# A minibinder at the active site of a thiol peroxidase

A catalytic cysteine, with which the enzyme reduces peroxides, marks the site addressed here on a gammaproteobacterial thiol peroxidase (an atypical 2-Cys peroxiredoxin). The binder has 64 residues. All structures and changes in binding described below are computational predictions, not experimental observations.

Target sequence: MQQTKLYGDKISVSGTFPKAGTQAPEFSLCTIDLEEINLSSFAGKKLLLNIFLSVDTPVCATSVQKFNEQVNDDTVVLCISADLPFSASRFCISQGFENITMASFFRSPEFTEDYGVNLNQGRFKGLASRAVIVINEEGLVCYSELVKDISREPNYTGALSALANINFY

Starting binder sequence: PRYTREDLYDLRYRFAYGEYTSDEAIAIIKEMLREADPDDSNFRFFLRASIAHAQRLGEGAIFV

The cysteine, target C60, lies near the start of a helix, just after P58 and V59. Binder helix 3 rests against this region through F45 and F46, while binder helix 1 runs past target Y7, R152 and E153. The binder's tail ends in V64, whose backbone hydrogen-bonds to target V59, C60 and R130.

Each design is made from, and compared with, the reference: the best design so far, initially the starting binder. Mutations always refer to the binder.

## Helices 1 and 3

Design 1 combines E6D, F46D and H53K, and is expected to be a much weaker binder. In the reference, binder E6 forms a salt bridge with target R152, F46 lies against target P58, V59, T62 and E153, and H53 also touches target P58. The variant cannot be placed reliably, so its contacts are unknown. An aspartate beside both nonpolar side chains and acidic E153 is one plausible liability.

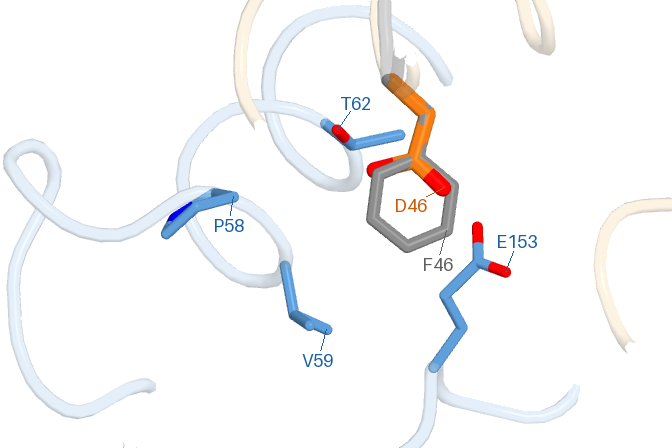
F46D near target P58, V59, T62 and E153, with the variant laid onto the reference pose; the old side chain is gray, the new one orange and target residues blue. Dashes in these pictures mark polar contacts in a single prediction; only those that persist from model to model count as bonds in the text.

With Y9F, F45I and R56P in design 2, computed binding drops sharply. Binder Y9 hydrogen-bonds to target E153 in the reference, F45 covers target A61, T62, Q65, Q95 and F97, and R56 grazes target D56. No dependable arrangement emerges for the variant. Losing a hydroxyl, losing a broad ring and placing proline in a helix could each contribute.

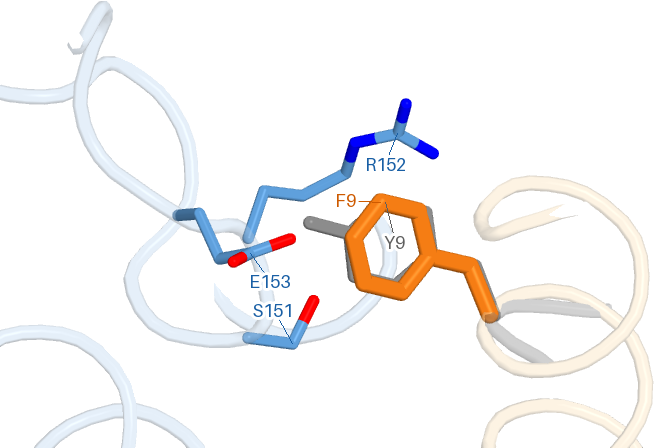
Y9F beside target S151, R152 and E153, with the variant superimposed on the reference pose.

Design 3, carrying R12P, Y17R and F46H, comes out far behind in the prediction, and its position on the target is again uncertain. The mutations replace the marginal contacts of binder R12, the ring of Y17 that meets target Y7 and hydrogen-bonds to D9, and the phenyl ring of F46. Proline lacks the amide hydrogen that a helix needs, so distortion of helix 1 is a reasonable but untested explanation.

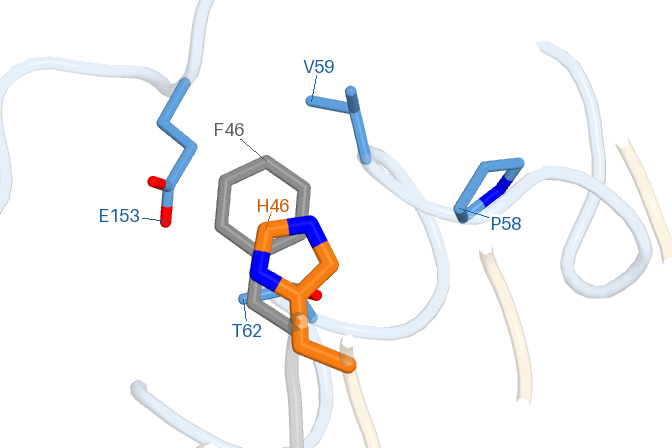
F46H with target P58, V59, T62 and E153.

## Helix 3 near target Q65 and Q95

Predicted affinity decreases greatly in design 4, with S41Q, F45Y and A61W. Binder S41 hydrogen-bonds to target E69, whereas the longer glutamine only brushes Q65 and E69. Tyrosine keeps the contacts of binder F45 and adds a hydrogen bond to target Q95. Binder A61 is marginally in touch with target Y7, and its tryptophan replacement finds no lasting partner. The added hydrogen bond apparently does not offset the other changes.

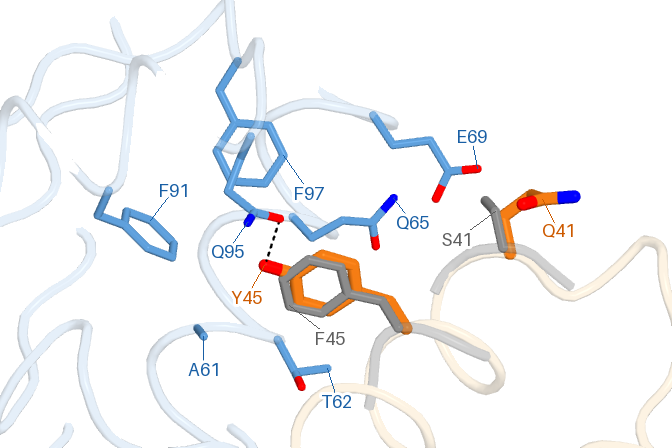
F45Y and S41Q near target Q65, E69, Q95 and F97.

Design 5 joins I29L, F45Y and F46L, and computed binding goes down. Binder position 29, in helix 2, stays clear of the target. Y45 again hydrogen-bonds to target Q95, and L46 reaches the same residues as the phenylalanine. Elsewhere, binder Y9 loses part of its hold on target E153, and N42 loses its hydrogen bond to the backbone of target T62. This suggests that a substitution can keep its own neighbours yet disturb the fit nearby.

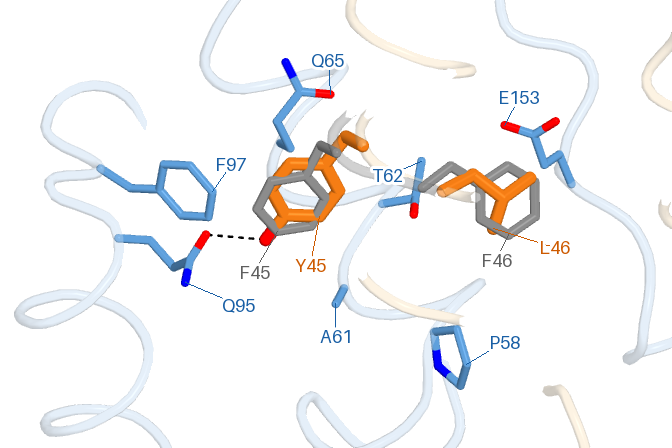
F45Y and F46L against target P58, T62, Q65, Q95, F97 and E153.

## Helix 1 beside target Y7

Design 6 introduces F15Y, Y17H and I29L, and comes out ahead in the prediction. Binder positions 15 and 29 have no persistent target contact before or after. H17 still lies against target Y7 but lacks the tyrosine's hydrogen bond to target D9, while binder Y9 gives up target E153 and gains Y7. These contacts do not readily explain the gain, although they suggest that the lost hydrogen bonds are dispensable. All three mutations are carried forward in the new reference.

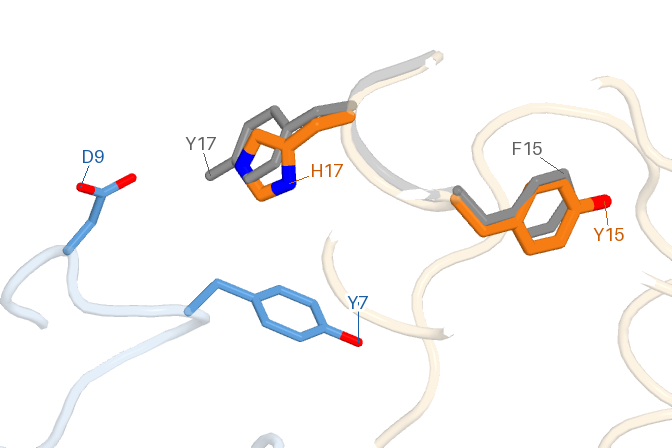
Y17H and F15Y, shown with target Y7 and D9.

## The C-terminal tail and helix 3

A16V, S50F and I62S make design 7 a much weaker binder by prediction. Valine keeps the contact of binder A16 with target Y7, and F50 lies on target P58 and V59, where serine hardly reaches. In the tail, however, binder I62 rests on target L6, and its serine replacement only skims Y7, R123 and F124. Binder H17 also leaves target Y7, and S41 loses its hydrogen bond to target E69. A lost nonpolar anchor or crowding at position 50 may be responsible.

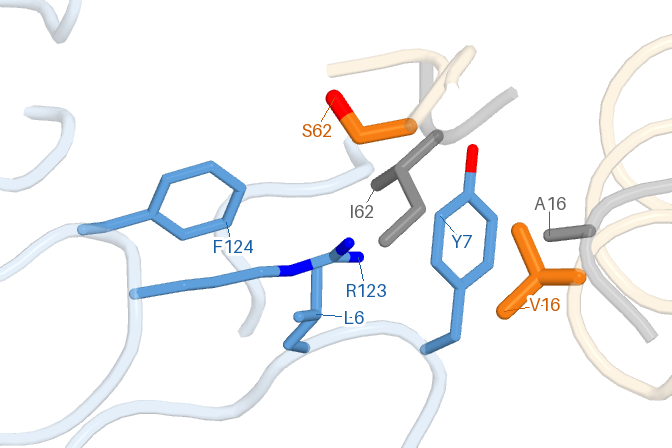
I62S and A16V near target L6, Y7, R123 and F124.

For design 8, with Y13I, F46E and I62M, computed binding falls steeply. Isoleucine largely forfeits the contact of binder Y13 with target Y7, and methionine at binder position 62 trades target L6 for R123 and F124. E46 keeps only target T62 from the phenylalanine's patch and brings a negative charge close to E153, which is probably repulsive. Binder Y9 and H17 also let go of target Y7.

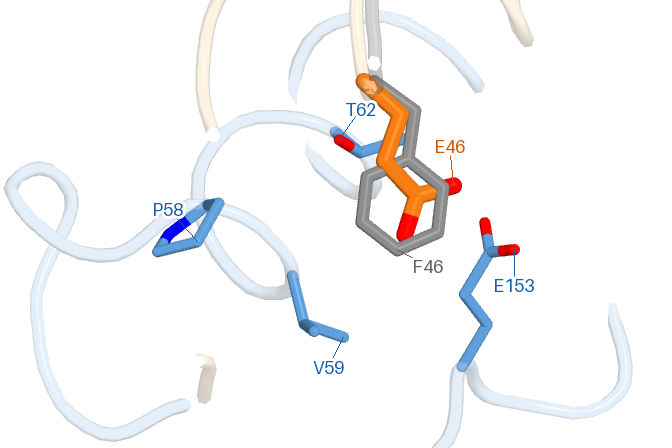
F46E with target P58, V59, T62 and E153.

Design 9 carries Y9E, S50I and V64N, and predicted affinity decreases by a wide margin. The binder adopts a different pose. E9 retains none of the tyrosine's contacts with target Y7, S151 and R152, while binder I50 and N64 now meet target F168 and N167, respectively. In the reference, binder V64 nestles against target T57 and I150, with backbone hydrogen bonds to C60 and R130. Polar asparagine may suit that recess poorly.

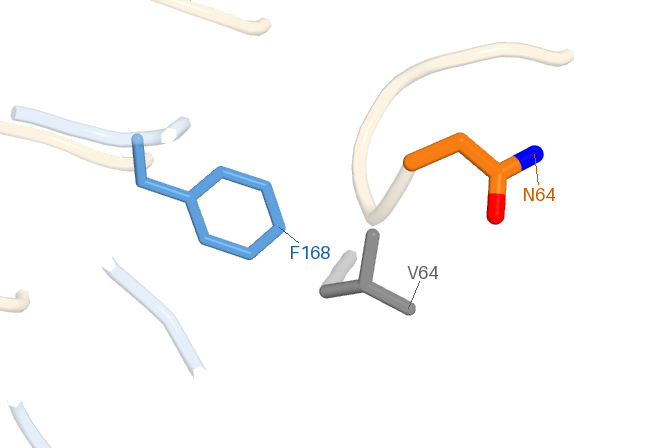
V64N and target F168, with the earlier binder laid onto the new pose.

The combination of F46K, S50L and V64H in design 10 falls well behind in the prediction. The modelled complex is too uncertain to assign contacts. Two nonpolar anchors, binder F46 on target P58 and V59 and binder V64 beside target I150, become charged or polar, which could account for the result. Leucine also adds bulk where binder S50 just reaches target P58.

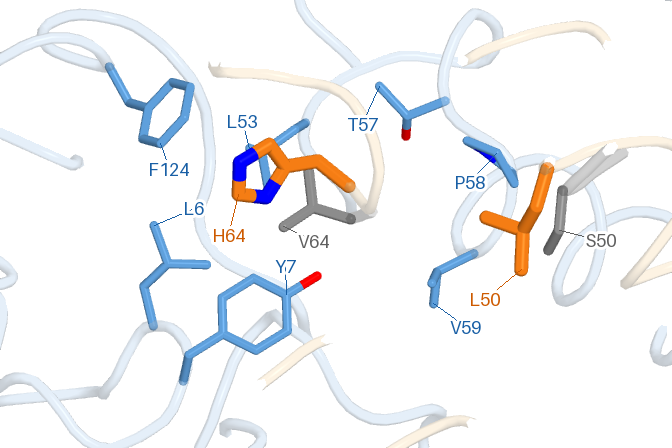
V64H and S50L near target L53, T57, P58, V59 and F124.

Design 11, with F45L, F46A and A49L, is expected to bind far more weakly. Binder L45 keeps target T62 and Q65 but no longer covers A61, Q95 or F97, and A46 scarcely reaches T62. L49 touches target P58, as the alanine does, while binder F63 loses that contact. A larger residue at position 49 does not appear to replace the surface supplied by the two rings.

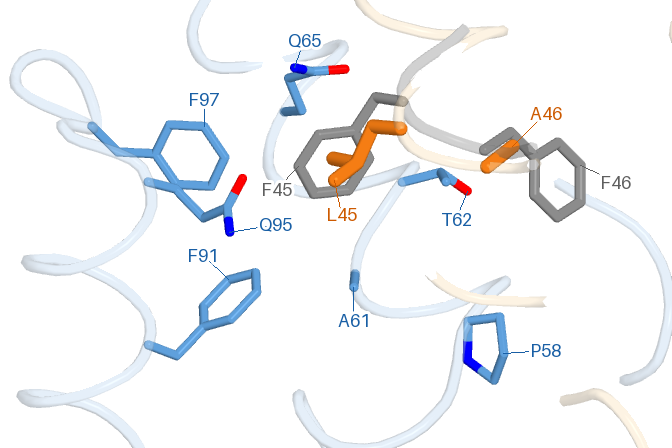
F45L and F46A facing target P58, A61, T62, Q65, Q95 and F97.

## Helix 1 between target Y7 and S151

With R12G, D23E and A25G in design 12, predicted affinity increases. Binder R12 hydrogen-bonds to the backbone of target S151, whereas G12 uses its own backbone to hydrogen-bond to target Y7. Binder positions 23 and 25, in helix 2, remain away from the target, and H53 gains a contact with target T57. Removing the long side chain may let helix 1 approach Y7 more closely, although its effect is not isolated. This design becomes the reference, with all three mutations retained.

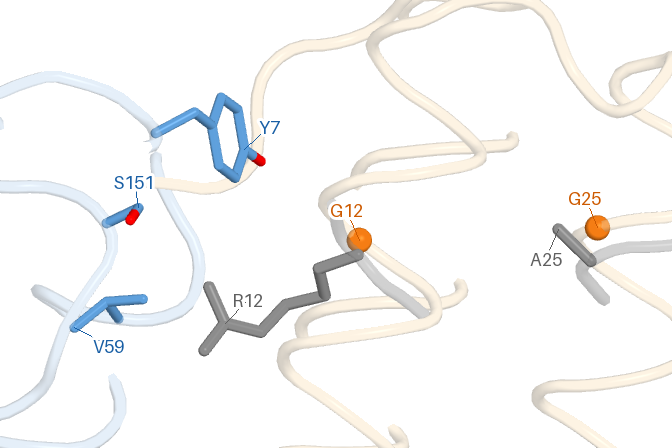
R12G and A25G, shown with target Y7, V59 and S151.

## Around target T57, P58 and T62

Design 13 brings together F46A, I62W and V64W, and computed binding goes down markedly. Binder A46 retains only target T62. W62 keeps target L6 but exchanges Y7 and F124 for R123. W64 spreads onto target L6 and F124, losing I150 and the valine's hydrogen bonds to C60 and R130. Binder G12 and H17 also separate from target Y7. The tryptophans seem too large to preserve the tail's fit, and the loss of F46 probably adds to the cost.

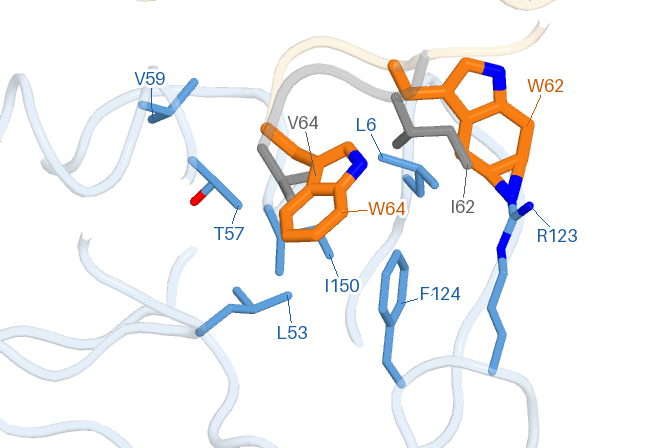
V64W and I62W among target L6, L53, T57, R123, F124 and I150.

Y13I, S50L and H53V leave design 14 far behind in the prediction, without a trustworthy placement on the target. The mutations remove the ring of binder Y13 from target Y7 and that of H53 from target T57 and P58, and they enlarge binder S50. Isoleucine and valine, both β-branched, also favor helices only modestly, so packing and folding may both suffer.

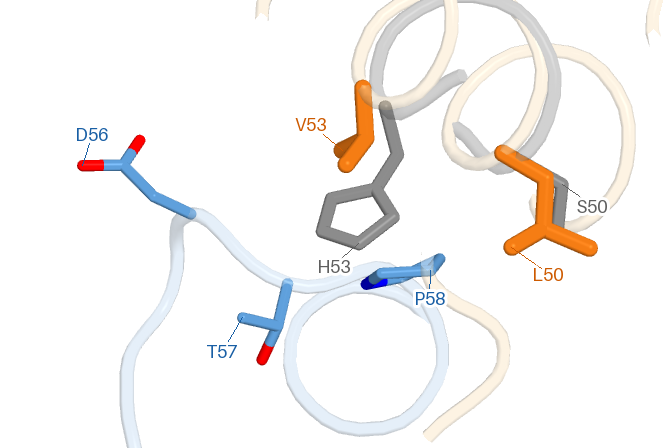
H53V and S50L near target D56, T57 and P58, with the variant overlaid on the reference pose.

Design 15, with N42D, F46L and R56Q, is expected to be a considerably weaker binder. Binder N42 hydrogen-bonds to target Q65 and the backbone of T62. Aspartate exchanges these bonds for a salt bridge with target K66, but sits close to acidic E69, which loses its hydrogen bond with binder S41. Binder L46 no longer reaches target E153, and Q56 drops the arginine's hydrogen bond to the backbone of target D56. A neutral amide at position 42 may fit this mixed-charge surface better.

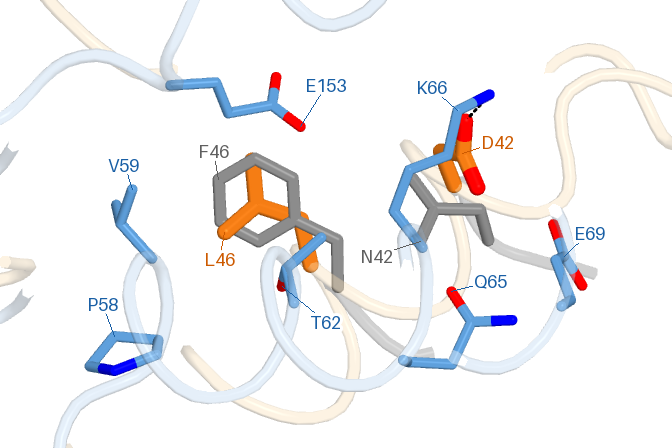
N42D and F46L beside target P58, V59, T62, Q65, K66 and E69.

In design 16, T4D, G12A and F46H leave computed binding essentially unchanged, and the reference is kept. Binder position 4 stays off the target. A12 loses the glycine's hydrogen bond to target Y7, while binder Y9 gains one to the backbone of target E153. H46 keeps target P58, T62 and E153, though not V59. A flat histidine ring thus seems able to stand in for phenylalanine, which suggests that design 3 suffers mainly from its helix 1 mutations.

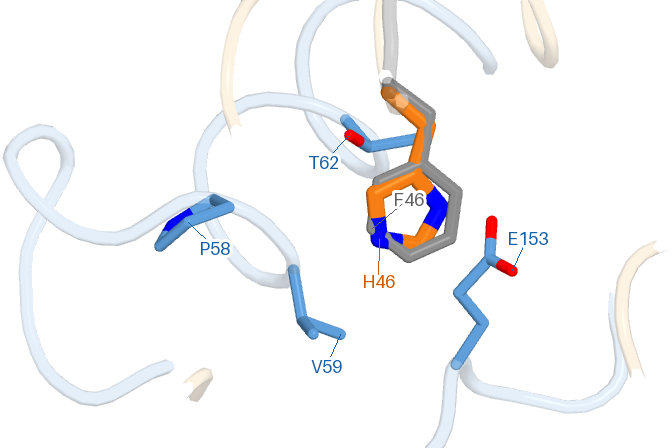
F46H against target P58, V59, T62 and E153.

## What the target asks of a binder

The best design overall is design 12, which carries R12G, F15Y, Y17H, D23E, A25G and I29L. Its interface is modelled with confidence, and its predicted affinity is much higher than that of the starting binder.

Final binder sequence: PRYTREDLYDLGYRYAHGEYTSEEGIAILKEMLREADPDDSNFRFFLRASIAHAQRLGEGAIFV

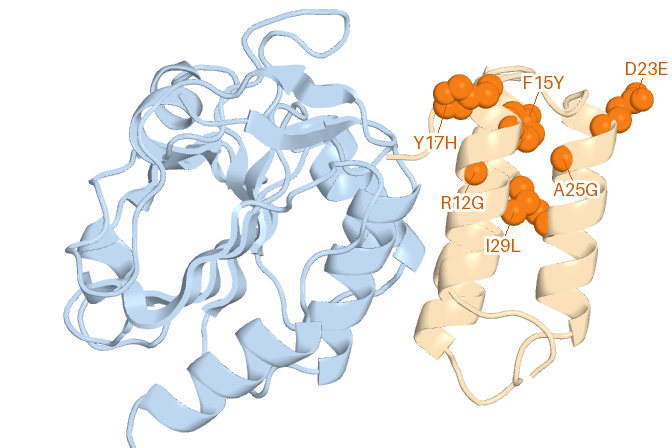
The whole final complex, with the target pale blue, the binder pale orange and side chains that differ from the start as orange spheres.

Because every design changes several residues, preferences at single positions are inferences. On helix 3, the predictions favor phenylalanine at binder position 45, across target A61, T62, Q65, Q95 and F97, and a flat ring at position 46, over target P58 and T62, where histidine appears tolerated. They also favor neutral hydrogen-bonding residues at binder positions 41 and 42, and a small serine at 50.

In the tail, the predictions favor medium-sized nonpolar side chains: binder I62 against target L6, and V64 against target L53, T57 and I150, with its backbone bonded to V59, C60 and R130. On helix 1, they favor rings at binder positions 13 and 17 around target Y7, tyrosine at 9 beside target R152, and glycine or alanine at 12.

Changes to avoid, on the same computed evidence, are charged or aliphatic replacements for binder F46, bulk at position 50, polar or oversized residues at 62 and 64, and proline within the helices.